Student: What stands out at this site?

Tutor: An exposed tryptophan near the end of the target, an Hpt domain-containing protein from Roseobacteraceae. It sits on a helical face that mixes hydrophobic and acidic side chains. All the structures and binding effects here come from computation, not measurement.

Student: These are the sequences.

Target: MTQVAVLQPVEDVSVDQDELARIYIQMESADEIVAKHIQDLARCLPSAMDLFADGNLDDLQTCNSIISKISASIGMTTLSRVAQDVSTCCVSGDVAALAATLSRLVRIGECSLHEIWELQQLPI

Starting binder, 85 residues: DERREREFRFMGLYFMYQYKRGLRILAFVRRVRRRGMSGRVRRHSERLLRSAIREARELLEEMRRKGFPEEYIRMLEELLRLLEA

Computed backbone of the complex, before any changes:
């Protein structure tokens, strides 16, 4: 079976397979929770770029706090850390650092979302 | 514009996730039905099936509303046909 890739994963992003498996074992509805979080990430990640472009740093910080929490809960540890960095940059007001970190967030988000569907094979 | 292109790319990734999830749930449900597993496993598999149908329907409606490529629409329609059979 040939896998279709939107992006080649150049940066080594990690999805914590043990954390994801633990979630599925502990909760009968864990698959539905993961699916909801993936949907939220797919909507929040592009919104982060829009909020930055609009100069709305308060909403950008909130958006990335949500991204960080959601991604951590489903084992996307790299994405969670980058989202925390974006939130930190929003507070500090360092616009150049914010722009660079936000670019990483989007690329890591794309890679993480691509990687997670490989991992879903394990719990079902 | 760039906002719409970005939204399209992330929704494409979500589409890939839901499509693959739907196929895996279908295979799991068919296996559970065939093997006569315990009541808890059976109820779990049927809950997963309902979730896959709901998510595929919601995604299909959003893609139609936003004018996504017909290929995605046809793939979701076929997935739903399989899940609902």
């Amino acid at each position: 079976m040939t896998q279709v890739a939107v992006l080649q994963p150049v940066e080594d992003v990690s999805v914590d397979q043990d954390e994801l498996a633990r979630i599925y074992i502990q909760m009968e509805s864990a698959d539905e929770i993961v699916a909801k979080h993936i949907q939220d990430l797919a909507r929040c990640l592009p919104s982060a770029m829009d909020l930055f472009a609009d100069g709305n740093l308060d909403d950008l910080q909130t958006c990335n706090s949500i991204i960080s929490k959601i991604s951590a809960s489903i084992g996307m540890t790299t994405l969670s850390r980058v989202a925390q960095d974006v939130s930190t940059c929003c507070v500090s007001g360092d616009v150049a650092a914010l722009a660079a970190t936000l670019s990483r967030l989007v690329r890591i988000g794309e890679c993480s979302l691509h990687e997670i569907w490989e991992l879903q094979q394990l719990p079902i | 514009d760039e906002r719409r292109e970005r939204e399209f790319r992330f929704m494409g990734l979500y589409f890939m996730y839901q499509y693959k999830r739907g196929l895996r749930i279908l295979a799991f449900v068919r296996r559970v039905r065939r093997r006569g597993m315990s009541g808890r496993v059976r109820r779990h598999s049927e809950r997963l099936l309902r979730s896959a149908i709901r998510e595929a329907r919601e995604l299909l409606e959003e893609m139609r509303r936003k004018g996504f490529p017909e290929e995605y629409i046809r793939m979701l329609e076929e997935l739903l046909r399989l899940l609902e059979a």

How do they meet?

Tutor: The binder's first helix lies across that face, with Y17 against the target's tryptophan, W117, and its second helix adds contacts alongside. Each round mutates the best design so far, which we call the reference.

Student: Is complex formation favoured or disfavoured by R35E, R42Q and M75E, one in each binder helix?

Tutor: Favoured, in the prediction, so this becomes the reference. None of these positions steadily touches the target, before or after. Elsewhere, binder K20 and R24 gain hydrogen bonds to the target backbone at W117 and Q121. Trimming the binder's positive charge may help, but direct contacts don't explain the gain.

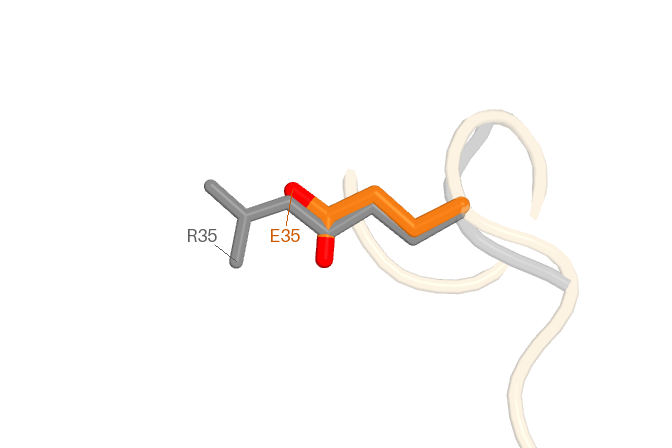
R35E, with the old binder laid onto the new pose and the old side chain gray, the new orange; target residues would be blue, but none is near enough. In every panel, a dashed line is a polar contact in that particular model; the text goes by what most predictions agree on, which may be fewer bonds.

Student: Would Y17N with Q18E be a gain or a loss?

Tutor: A large predicted loss. Binder Y17 rests against the target's A35, I38, I116 and Q120, while the small, polar asparagine reaches only I38. Position 18 loses just a faint touch on target A35, so the missing ring is the likelier cause.

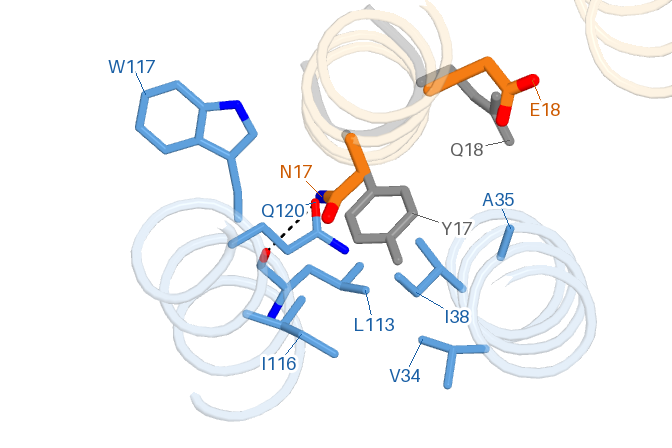
Y17N and Q18E among target A35, I38, I116, W117 and Q120.

Student: Tighter or looser after R3H and Q18R?

Tutor: Much looser, as modelled. Binder R3, at the start of helix 1, forms salt bridges with target D50 and D54. Histidine, shorter and mostly neutral, still hydrogen-bonds to D50 but makes neither bridge. The new R18 pairs with target E32, which apparently doesn't compensate.

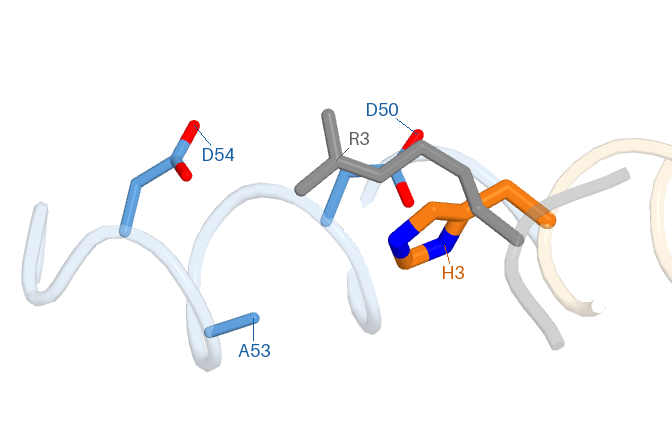
R3H beside target D50, A53 and D54.

Student: I need a binder at least as good as the reference. Does R21H, R40L and H44W clear that bar?

Tutor: No, it is predicted to fall far short, with no reliable placement on the target. In the reference, binder R21 pairs with target D31, while R40 and H44 in helix 2 lean on target I25. Losing the charge pair or crowding that edge with tryptophan could each be responsible.

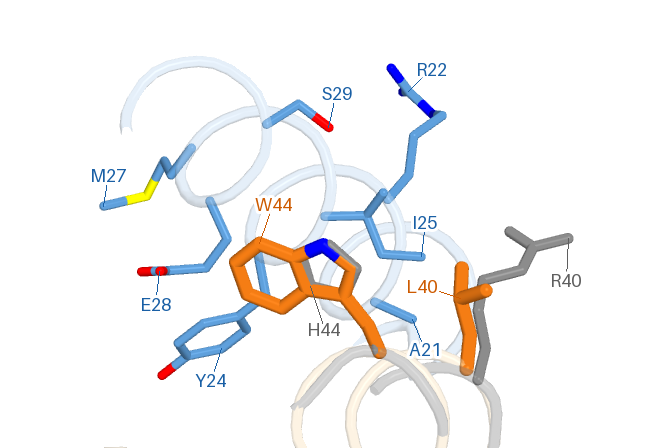
H44W and R40L, laid onto the earlier pose, near target A21, I25 and E28.

Student: Would I regret ordering R6N with F10L?

Tutor: Probably; computed binding gets much worse. Binder F10 covers a largely hydrophobic patch of the target: A42, L45, P46, V106, E110 and L113. Leucine reaches only L45, P46 and E110. Meanwhile, N6 gives up the binder arginine's salt bridge to target D50. Either change could matter.

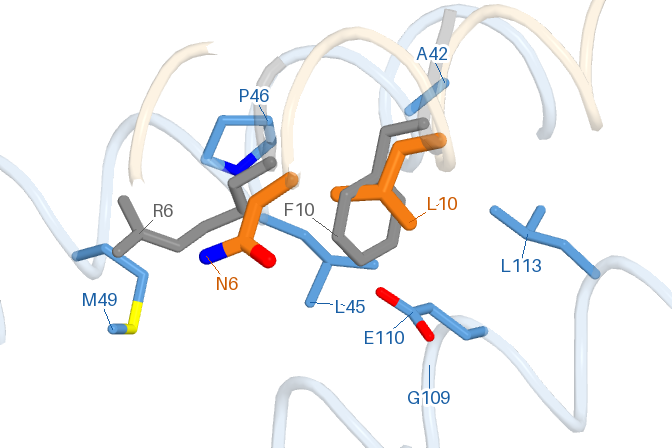
F10L and R6N facing target L45, P46, M49 and E110.

Student: Do F10W and I25K favour or disfavour the complex?

Tutor: The prediction disfavours it. Tryptophan covers much the same patch, but binder Y14 loses target A42, and K20 loses its hydrogen bond to target W117. Perhaps the larger ring nudges the helix. Binder position 25 only grazes target D31 either way, though its share can't be separated.

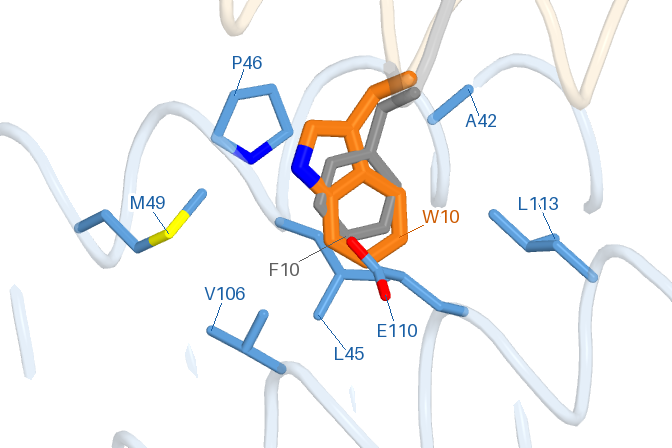
F10W against target A42, L45, P46, E110 and L113.

Student: Gain or loss from R6N, F10V and R40S?

Tutor: A heavy computed loss, with no convincing bound arrangement. All three shorten binder side chains that touch the target: R6 at D50, F10 on the hydrophobic patch, and R40 at A21 and I25. That may remove too much support at once.

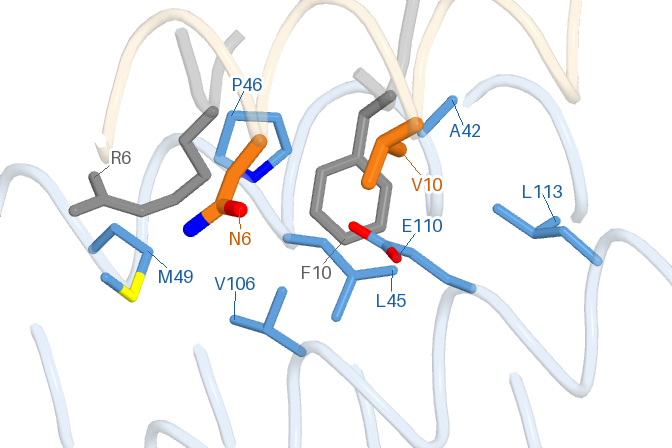
F10V and R6N near target L45, P46, M49 and V106.

Student: Is binding tighter or looser with R6E, L13V and E62D?

Tutor: Far looser, by prediction, and the binder's position is uncertain. R6E puts a negative charge where the binder pairs with target D50. Binder L13 lies on target E110, L113 and H114, and E62 pairs with target R43; both get shorter. Repulsion and lost reach are plausible causes.

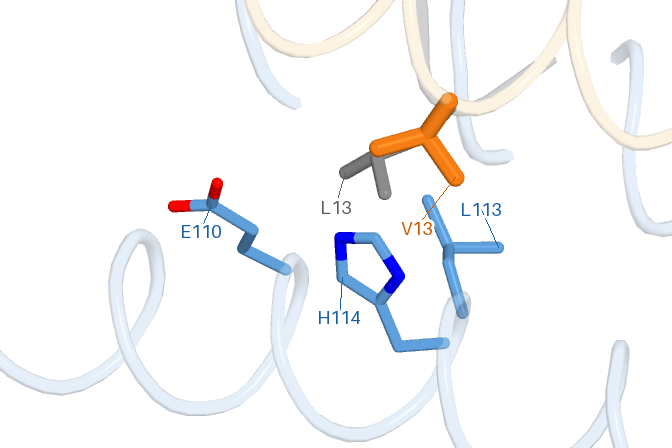
L13V beside target E110, L113 and H114.

Student: Does F10Y with L13V at least match the reference?

Tutor: No, it falls well below in the prediction, again without a dependable pose. Tyrosine brings a hydroxyl to the target's hydrophobic patch, where it may lack a partner. Valine shortens the neighbouring binder contact and suits helices less than leucine. Neither can be singled out.

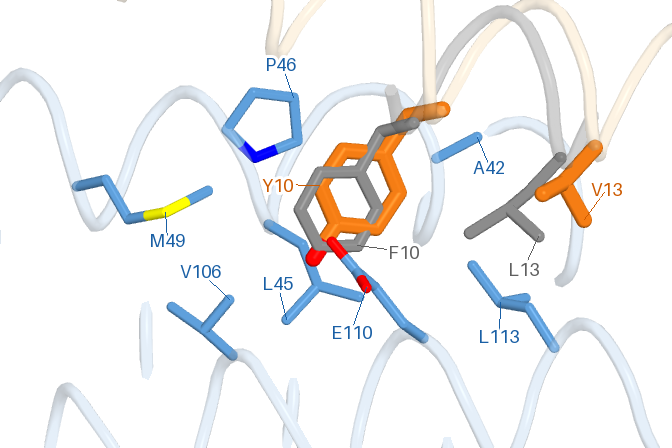
F10Y and L13V near target L45, V106, E110 and L113.

Student: Would ordering F10I with Y14T be cause for regret?

Tutor: No, predicted binding improves, and this is the new reference. Binder I10 keeps target A42, L45 and P46. T14 touches only A42, whereas the tyrosine also reached I38 and Q39. The pose shifts, bringing binder R6 onto target V106 and E7 onto P46. Less bulk may let the helix settle better, even though these two residues touch less.

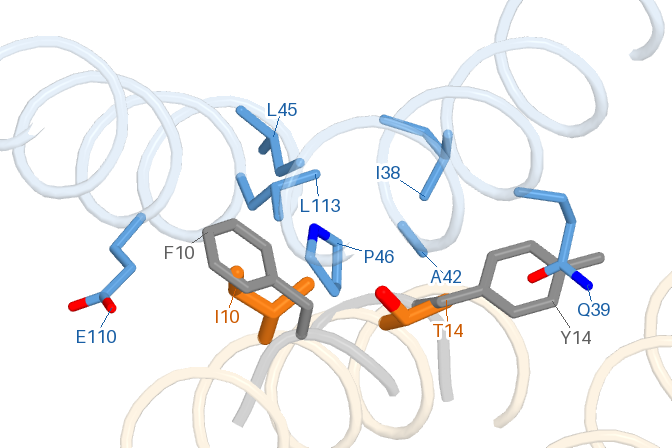
F10I and Y14T facing target I38, Q39, A42, L45 and P46.

Student: Is formation favoured or disfavoured by I25V and E70R?

Tutor: Neither; it is modelled as about the same, so the reference stays. Binder I25 merely brushes target D31, valine makes no steady contact, and position 70 in helix 3 makes none in either form. Both positions seem peripheral.

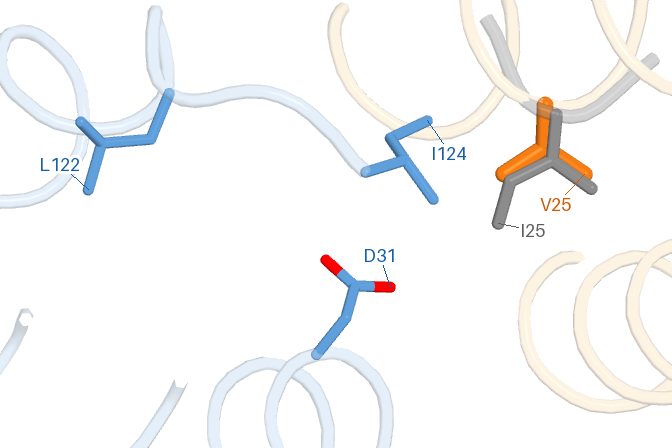
I25V near target D31, L122 and I124.

Student: Would D1S, R4V and I10F be a gain or a loss?

Tutor: Neither one, in the computation, and we keep the reference. Binder positions 1 and 4 have no steady target contact. Phenylalanine regains target V106, E110 and L113 without a net benefit. Since either residue serves at 10, the earlier improvement probably owes more to Y14T.

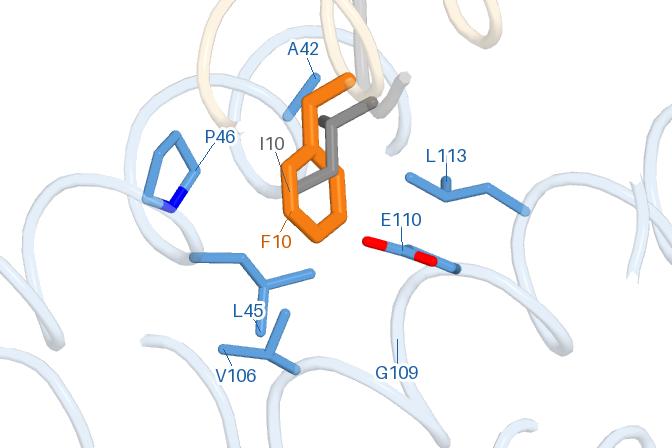
I10F against target A42, L45, P46, V106, E110 and L113.

Student: Tighter or looser after Q18A and E55D?

Tutor: Looser, as predicted. In the current pose, binder Q18 hydrogen-bonds to target Q39 and the backbone of A35, which alanine's side chain cannot do. Binder E55 in helix 2 lies along target A35, K36 and Q39, and the shorter aspartate keeps only Q39. Reach seems useful here.

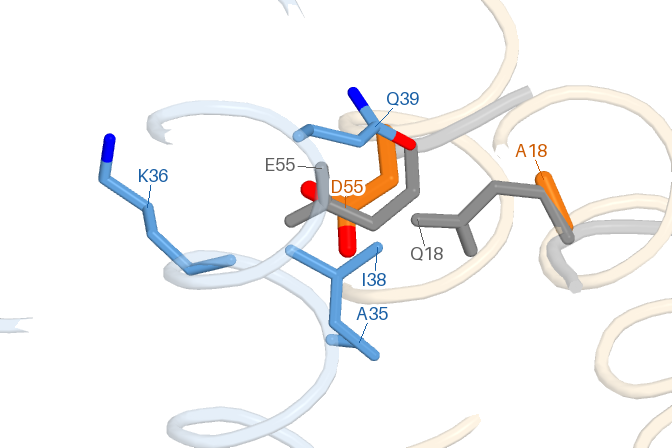
E55D and Q18A beside target A35, K36 and Q39.

Student: Does R3E with F28Y clear the bar set by the reference?

Tutor: No, the prediction puts it far below. Binder E3 still touches target M49, but the salt bridge to D50 is gone, and acid now sits near acid. At the other end of helix 1, Y28 only skims target I124, where phenylalanine rests against it. I suspect the charge reversal most.

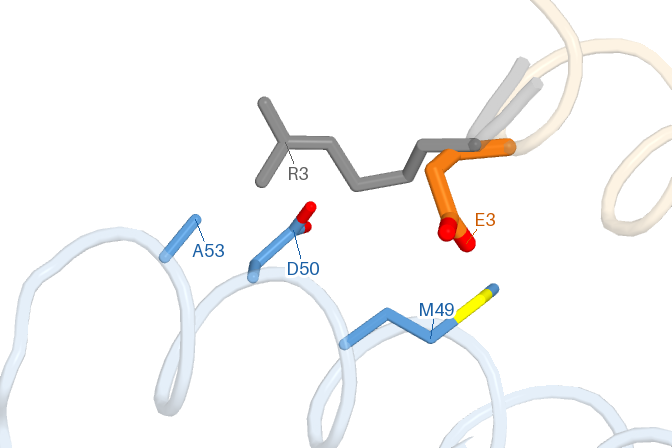
R3E near target M49, D50 and A53.

Student: Would I regret R3D, R21Y and H44W?

Tutor: Probably; modelled binding is much worse, and no pose is trustworthy. The binder loses the arginines that pair with target D50 and D31, a likely cause. Binder H44 now hardly meets target P123, so the tryptophan's role is unclear.

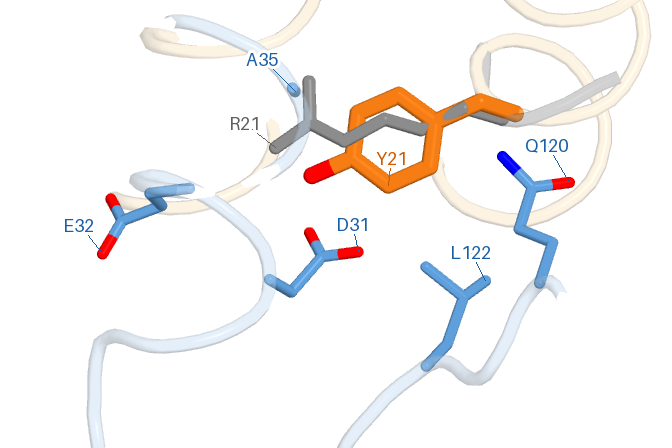
R21Y, laid onto the earlier pose, near target D31, E32 and A35.

Student: Is the complex favoured or disfavoured by L13V, F28Y and L48I?

Tutor: Disfavoured, computationally. Binder V13 keeps target L113 and H114 but loses E110, and I48 in helix 2 loses leucine's contact with target E32. Y28 stays on target I124, so the two beta-branched replacements look more suspect.

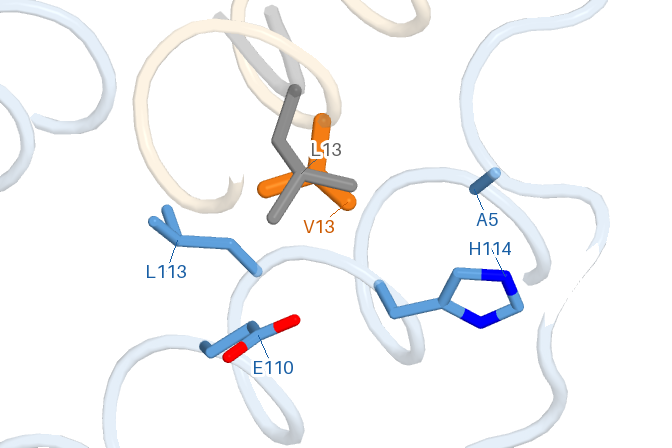
L13V facing target E110, L113 and H114.

Student: Gain or loss with Y17F, R21N and L59K?

Tutor: A large predicted loss, with no credible placement. Phenylalanine keeps the ring at binder position 17 but drops the hydroxyl, and N21 cannot form the salt bridge to target D31. Binder L59 scarcely touches target Q39. The lost bridge may matter most, but that remains an inference.

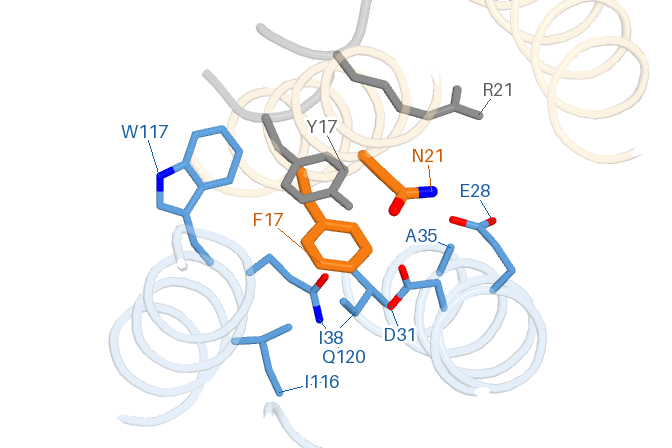
Y17F and R21N near target D31, A35, I38, W117 and Q120.

Student: Which design comes out best?

Tutor: The one carrying R35E, R42Q, M75E, F10I and Y14T. It is predicted to bind far better than the start, with a confidently modelled interface.

Final binder: DERREREFRIMGLTFMYQYKRGLRILAFVRRVRREGMSGRVQRHSERLLRSAIREARELLEEMRRKGFPEEYIRELEELLRLLEA

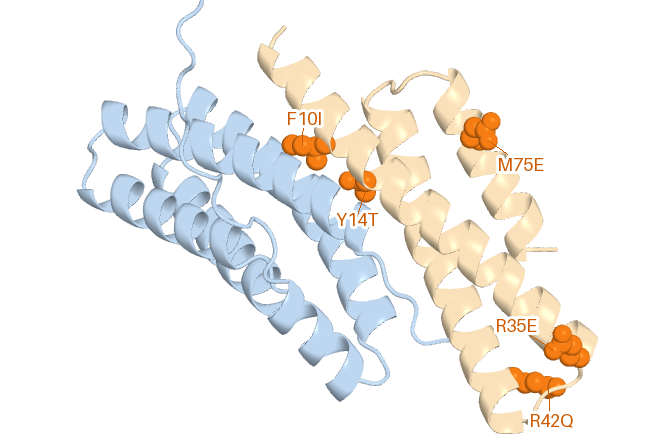
The final complex, with the target pale blue, the binder pale orange and side chains that differ from the start as orange spheres.

Student: So what does this target want?

Tutor: The predictions favor a helix with a hydrophobic middle and arginines toward both ends. Keep binder R3 by target D50 and R21 by D31, and keep R6, since every variant replacing any of them fares much worse. Between them, use isoleucine or phenylalanine at 10 on target A42, L45 and P46, leucine at 13 on L113, a small residue like threonine at 14, and tyrosine at 17 between I38 and W117. Binder Q18 and E55 supply polar reach to target Q39.

Mutations always come in groups here, so individual roles are inferred. Still, the predictions argue against acids near target D50, tryptophan at binder position 10, and shorter side chains at 13 and 17.